Mutating a nanobody against a Nocardioides SnoaL-like domain-containing protein

Target, a SnoaL-like domain-containing protein from Nocardioides (possibly a single domain of it): MERAAYETAVVEYDAFIKRSDAFYAAGETTVEAKRFFQRYAVDWSIAWGNLAQVANNGITVGGTTRTVWTKPRSIKLGADLGDVIVVRRCLDESGRVIKQNGKTVDQPQFDEPHVYTIRLEKRPEEDRWRSGIAEQGQTC

Starting nanobody, numbered sequentially along the chain: QVQLQESGGGLVQAGGSLRLSCAASGSVFGFNSMTWYRQAPGKQREWVATMLREGDTEYASSVEGRFTLSRDNAKNTVYLQMNSLKPEDTAVYYCNLRFSGYGYWGQGTQVTVSS

Predicted complex (target, then binder):
Amino acid sequence: MERAAYETAVVEYDAFIKRSDAFYAAGETTVEAKRFFQRYAVDWSIAWGNLAQVANNGITVGGTTRTVWTKPRSIKLGADLGDVIVVRRCLDESGRVIKQNGKTVDQPQFDEPHVYTIRLEKRPEEDRWRSGIAEQGQTC
Amino acid sequence: QVQLQESGGGLVQAGGSLRLSCAASGSVFGFNSMTWYRQAPGKQREWVATMLREGDTEYASSVEGRFTLSRDNAKNTVYLQMNSLKPEDTAVYYCNLRFSGYGYWGQGTQVTVSS
Repeated sequence: MERAAYETAVVEYDAFIKRSDAFYAAGETTVEAKRFFQRYAVDWSIAWGNLAQVANNGITVGGTTRTVWTKPRSIKLGADLGDVIVVRRCLDESGRVIKQNGKTVDQPQFDEPHVYTIRLEKRPEEDRWRSGIAEQGQTC
Repeated sequence: QVQLQESGGGLVQAGGSLRLSCAASGSVFGFNSMTWYRQAPGKQREWVATMLREGDTEYASSVEGRFTLSRDNAKNTVYLQMNSLKPEDTAVYYCNLRFSGYGYWGQGTQVTVSS
């Protein structure tokens, strides 16, 4: 039960970050991007606001990443407000390409892999997991 | 646009203490995680500590037990209390506010720990 929920939540998180990364690579603040975050983000106004902030400053976040490992930190199913899974992920971001107004900018926080903490939520009335903002922590 | 201002650096003897501040201003859509990095002469920029949105903290093993993060949400400010300072802690300290891989950087504040 917990393993199946965790595996499903991670698959849905991977789909979420793929789509979110595409919006950041395009630097677009479209209605489509807003609706996407409204449907699939835990804190949609923060997720949308972060994209808007980056895009409004002429920034695009392209390139690639590599997942080194993913592990559950906590799995809490069946609460009154739904299911919550906290995931930790070691992510190598050295392949990211950041541009501002068309010019590549150095981002030294990508020089080493870091652990990210991600909160995933499934609300009682919904058939999907929502993704929280990945928060960078220690190196890995 | 987001602006970060570090302060609180200076010269201190080994065993001493300093408190760094990182204040965020501009169009901040709530507090994302705030991270301290440092860069010693001739070395790469090194992760030091992160304050997560919910208030949890993480520290590099080299500073754990000696450095403490705190924050004042009303001022959009994160503090790094540095105790039991060592000459190895000498570096320019930078704060970083992260959005999906992109980070806004401050200009840095110099910390010098003399023997």

All structures and effects on binding described here came from computation, not experiment.

1. Variant Phe29Ser was predicted to be affinity-lowering compared with the starting nanobody, which remained the reference. In the binder's CDR1, Phe29 had rested against Gly49 and Gln53 on a target helix, whereas serine only grazed target Asn50. Glycine leaves an exposed patch of helix that a flat ring can cover, and serine was probably too small to do the same.

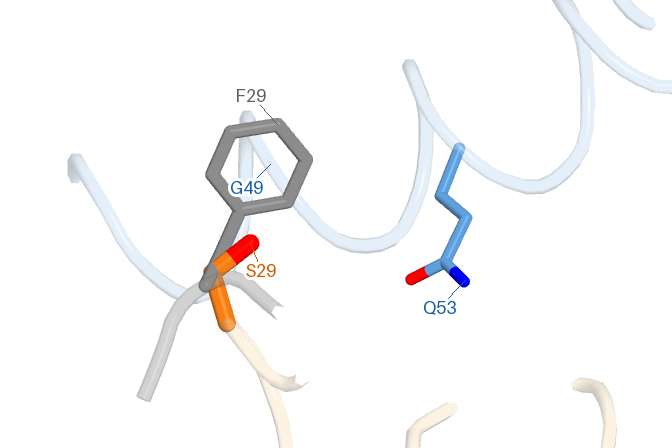
Phe29Ser beside target Gly49 and Gln53, with the old side chain in gray, the new one in orange and target residues in blue. Throughout, dashed lines are the polar contacts of just the one model drawn; the discussion ignores those that don't recur across predictions.

2. The sequence containing Arg53Lys and Tyr59Leu, both in CDR2, bound the target more loosely in the model. Lysine kept the backbone hydrogen bond to target Glu135 but lost arginine's salt bridge to target Asp43. Binder position 59 had no steady contact either way. Arginine's longer reach may have mattered as well as its charge, although the two mutations were not separated.

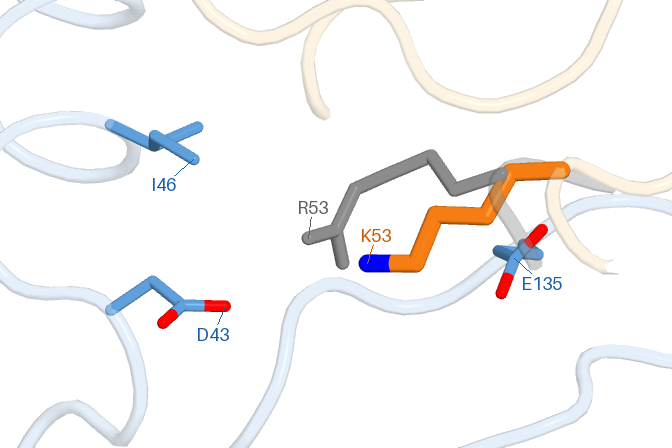
Arg53Lys with target Asp43, Ile46 and Glu135.

3. The Gly101Met and Tyr102His variant was expected to leave this binder less able to bind the target. In CDR3, methionine made new contacts with target Tyr24, Val61 and Arg96. Next door, however, Tyr102 had lain against target Val54, Ile59, Ile98 and Gln107, and histidine retained only Ile59. A smaller, more polar ring in that largely hydrophobic patch plausibly cost more than methionine added.

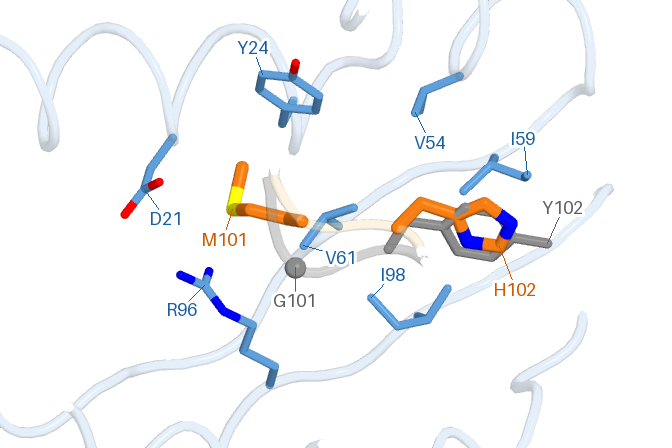
Gly101Met and Tyr102His among target Tyr24, Val54, Ile59, Val61, Arg96 and Ile98.

4. Given Glu58Gln, predicted binding to the target dropped. This CDR2 glutamate had formed a salt bridge with target Arg88 and a hydrogen bond to the backbone of target Gln138. Glutamine, similar in size but neutral, kept only the hydrogen bond. With no other mutation involved, this pointed to the value of a negative charge opposite Arg88.

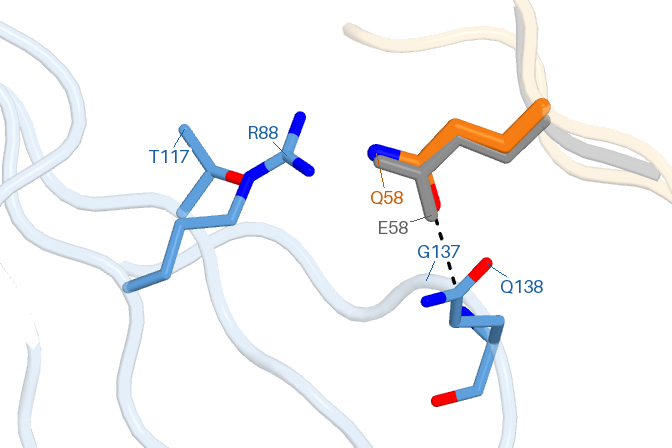
Glu58Gln with target Arg88, Thr117, Gly137 and Gln138.

5. Val28Ile with Gly101Tyr made the binder bind better in the prediction, and this variant became the reference. Glycine had only skimmed the target, while tyrosine settled against target Tyr24, Val61 and Arg96 and hydrogen-bonded to Asp21. The binder's neighbouring Ser100 also gained a hydrogen bond to target Tyr24. Position 28 in CDR1 had no steady contact before or after, so filling empty space with a polar-tipped ring was the likelier explanation, though it was not tested alone.

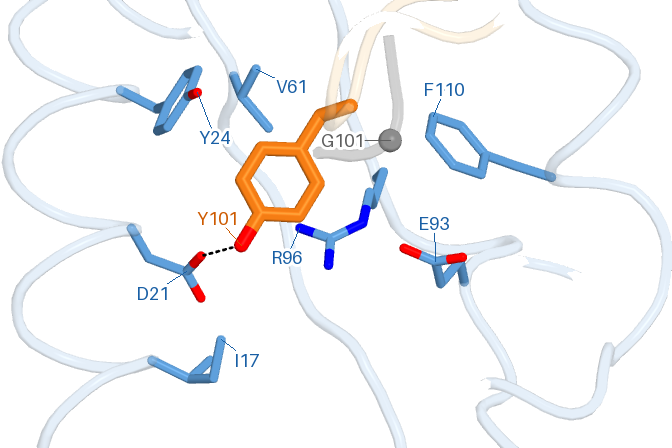
Gly101Tyr among target Asp21, Tyr24, Val61, Glu93, Arg96 and Phe110.

6. The variant with Ser100Gly and Tyr101Ser was computed to be affinity-lowering against the new reference. Glycine gave up the hydrogen bond to target Tyr24 and hardly reached Tyr24 or Asn50. Serine at binder position 101 still met target Val61 and Arg96 but lost Asp21 and Tyr24. Both mutations thus drew CDR3 contacts away from the same target helix, and either could have contributed.

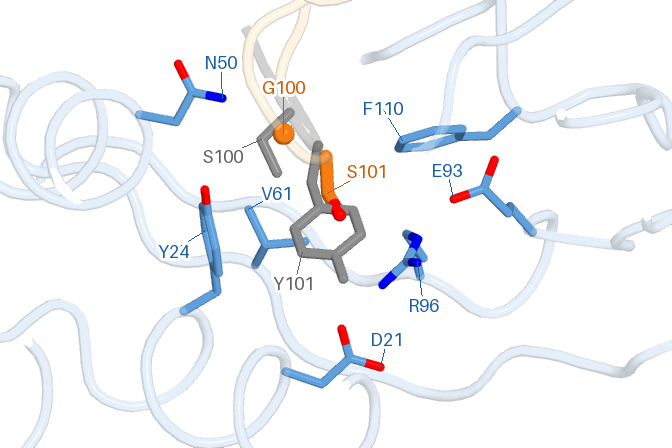
Ser100Gly and Tyr101Ser with target Asp21, Tyr24, Asn50, Val61 and Arg96.

7. The sequence containing Ser33Leu was predicted to bind far more loosely. Ser33 in CDR1 had made only glancing contact with target Gln136. The variant could not be placed reliably on the target, so there were no new contacts to interpret. One possibility was that this site had no room for a bulky, branched side chain.

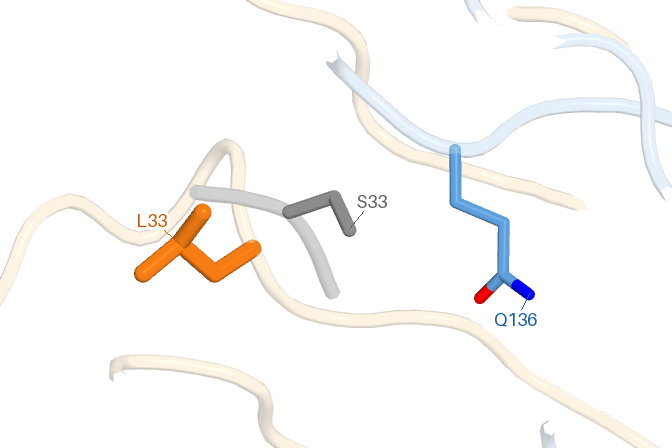
Ser33Leu near target Gln136, with the variant laid onto the reference's pose.

8. The Phe29Gln and Asn32Ser variant was expected to leave the binder about as able to bind as before, and the reference was kept. Unlike in step 1, the binder's Phe29 had no steady contact to lose, and glutamine merely brushed target Asn50. Also in CDR1, Asn32 had leaned on target Ile133, while serine sat loosely by Ile133, Ala134 and Glu135. Neither original side chain appeared essential in this background.

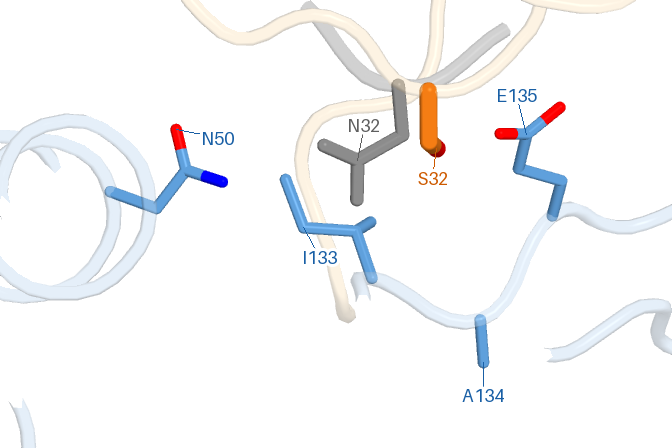
Asn32Ser with target Asn50, Ile133, Ala134 and Glu135.

9. With Glu58Asn and Ser100Trp, modelled binding fell. The short, neutral asparagine lost both the salt bridge to target Arg88 and the hydrogen bond to Gln138. Tryptophan spread across target Ile17, Tyr24, Asn50 and Ile133 but lacked serine's hydrogen bond to Tyr24. Step 4 suggested that losing the charge could have been enough, so tryptophan's own effect remained uncertain.

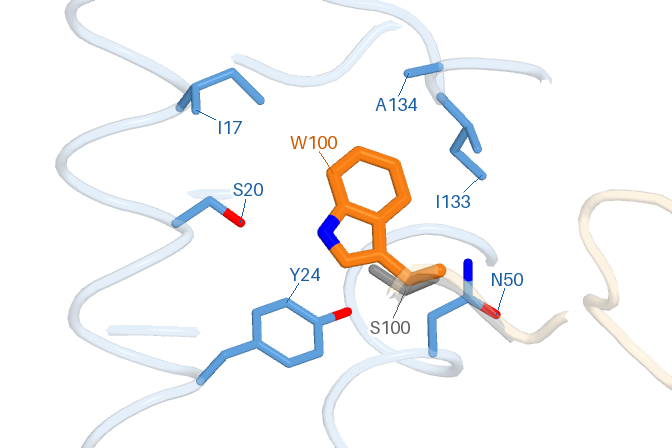
Ser100Trp among target Ile17, Ser20, Tyr24, Asn50 and Ile133.

10. Gly30Ser with Tyr101Ser made the binder bind worse, according to the prediction. Position 30 in CDR1 stayed in only faint contact with target Ile46 and Asn50. Ser101 found hydrogen bonds to target Glu93 and Arg96, and through its backbone to Gln109, but surrendered tyrosine's contacts with Asp21, Tyr24 and Val61. The binder's Ser100 also lost its hydrogen bond to target Tyr24. New polar contacts apparently did not make up for a ring that filled the site.

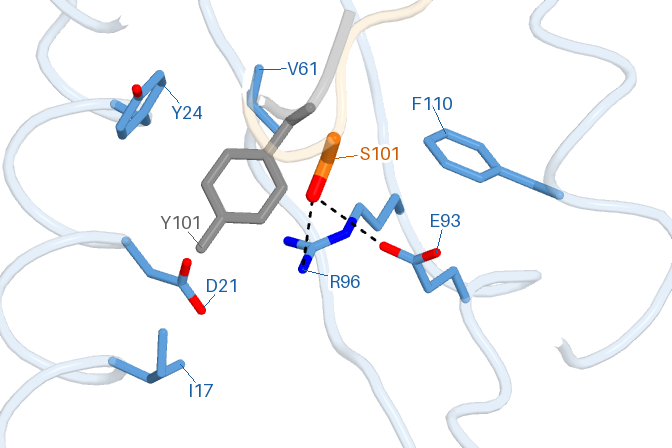
Tyr101Ser with target Asp21, Tyr24, Val61, Glu93, Arg96 and Phe110.

11. Variant Leu52Phe was predicted to be affinity-enhancing and became the reference. Leucine in CDR2 had rested on target Glu135, and phenylalanine kept that contact while extending to Gly137 on the same strand. A broad ring probably covered the flat surface left by the glycine more fully. As the only mutation, it could be credited with the gain.

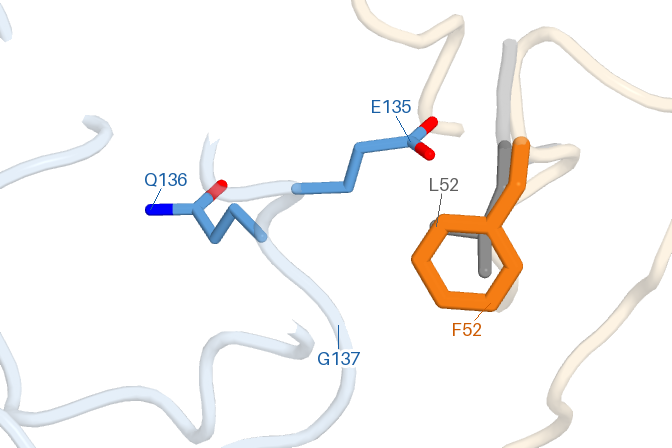
Leu52Phe beside target Glu135, Gln136 and Gly137.

12. The sequence containing Phe99Leu and Ser100Thr bound more tightly in the model and was carried forward as the reference. In CDR3, Phe99 had contacted only target Gln53, whereas leucine fitted against Asn50, Gln53 and Val54 along the helix. Threonine kept the hydrogen bond to target Tyr24, added one to Asn50 and reached Ile133, consistent with retaining a hydroxyl while gaining a methyl group. Elsewhere, the binder's Arg53 regained its salt bridge to target Asp43. A closer fit seemed likely, but neither mutation could be credited individually.

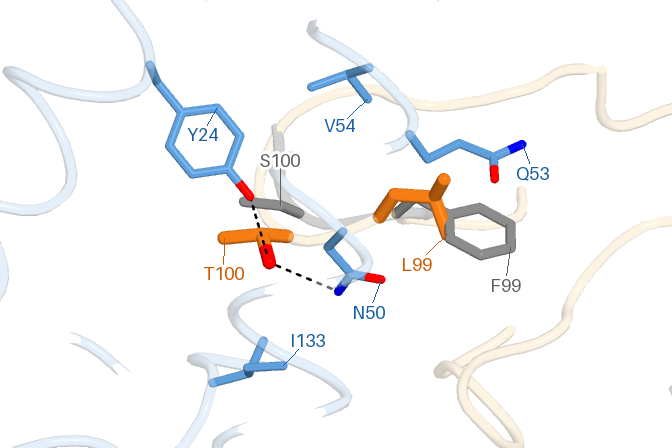
Phe99Leu and Ser100Thr with target Tyr24, Asn50, Gln53, Val54 and Ile133.

13. The Phe52His and Glu58Gln variant was expected to leave the binder less able to bind. Histidine still lay against target Glu135, as phenylalanine had. Glutamine lost the salt bridge to target Arg88 and, this time, the hydrogen bond to the Gln138 backbone too. That agreed with the earlier losses of charge at binder position 58, although histidine may have shared the cost.

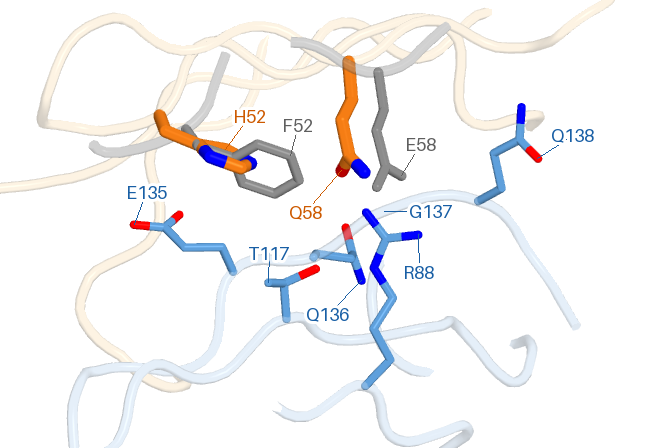
Phe52His and Glu58Gln with target Arg88, Thr117, Glu135, Gly137 and Gln138.

14. Given Ser33Tyr and Arg53Lys, predicted binding dropped sharply. In the reference, both binder residues had sat against target Glu135, and Arg53 had also paired with target Asp43. No dependable arrangement of the complex emerged, so contacts could not explain the result. Lysine had still allowed one in step 2, whereas leucine at position 33 had not in step 7, which made the bulky tyrosine the stronger suspect.

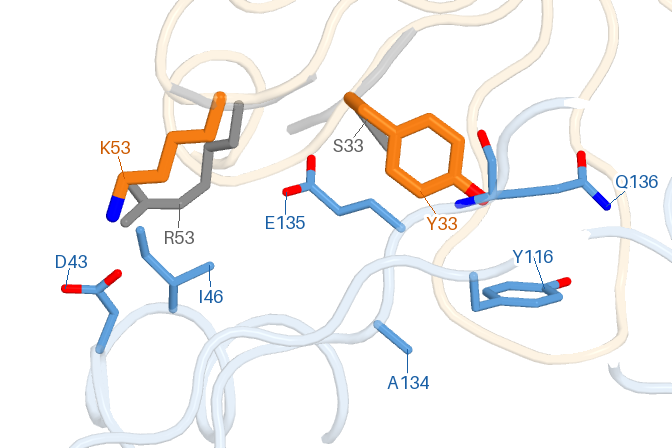
Ser33Tyr and Arg53Lys laid onto the reference's pose, with target Asp43, Tyr116, Glu135 and Gln136.

15. Arg53Asn with Arg98Val made the binder bind far worse in the computation. Asparagine preserved the backbone hydrogen bond to target Glu135, which needs no particular side chain, but lost the Asp43 salt bridge. In CDR3, Arg98 had lain along target Gln109 and hydrogen-bonded to Tyr116, while valine scarcely reached Gln109 or Gln136. Removing long, charged side chains from both loops probably loosened separate parts of the interface at once.

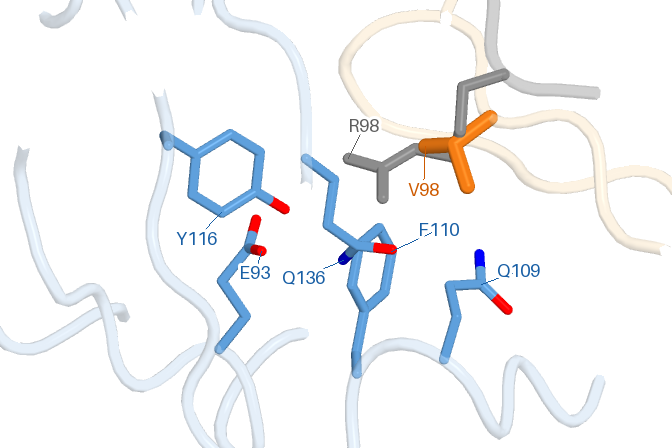
Arg98Val among target Glu93, Gln109, Phe110, Tyr116 and Gln136.

16. The variant with Leu99His and Tyr102Leu was computed to be strongly affinity-lowering. Histidine formed hydrogen bonds to target Asn50 and Gln53 but lost leucine's contact with Val54. Leucine at binder position 102 held only target Ile59, giving up Val54, Ile98 and Gln107, just as histidine had in step 3. This suggested that the patch needed tyrosine's size and shape as well as hydrophobicity, though neither replacement was tested alone.

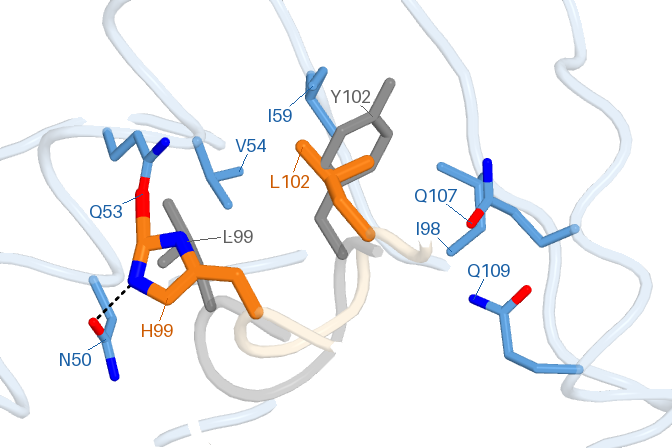
Leu99His and Tyr102Leu with target Asn50, Gln53, Val54, Ile59, Ile98 and Gln107.

The best design overall was the reference from step 12, carrying Val28Ile, Leu52Phe, Phe99Leu, Ser100Thr and Gly101Tyr. It was predicted to bind far better than the starting nanobody, and its interface was modelled with confidence.

Final sequence: QVQLQESGGGLVQAGGSLRLSCAASGSIFGFNSMTWYRQAPGKQREWVATMFREGDTEYASSVEGRFTLSRDNAKNTVYLQMNSLKPEDTAVYYCNLRLTYYGYWGQGTQVTVSS

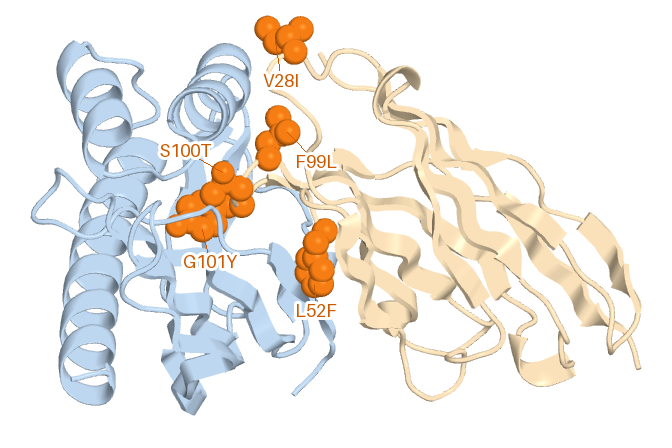
The whole final complex, with the target in pale blue, the binder in pale orange and side chains that differ from the start as orange spheres.

For this target, the predictions favored a CDR3 that combined close fit with well-placed hydrogen bonds. That meant Leu99 against the target helix from Asn50 to Val54, Thr100 offering a hydroxyl to target Tyr24 and Asn50, Tyr101 filling the space by target Asp21, Tyr24, Val61 and Arg96, and Tyr102 covering target Val54, Ile59 and Ile98. The long Arg98 reached target Gln109 and Tyr116. These preferences were inferred from paired mutations.

In CDR2, single mutations supported phenylalanine at position 52, over the target's Glu135 strand, and a negative charge at position 58, opposite target Arg88. Arginine at 53, facing target Asp43, was favored less directly. The binder's framework residues Tyr37, Arg45, Trp47 and Trp105 also contacted the target, around Pro108, Gln109, His114 and Gln136 to Gln138, but were never varied.

The predictions argued against bulk at binder position 33, neutralizing position 58, replacing the arginines at 53 and 98, or shrinking either CDR3 tyrosine at 101 and 102. Variants that traded a snug fit for extra hydrogen bonds also tended to fare worse in the models.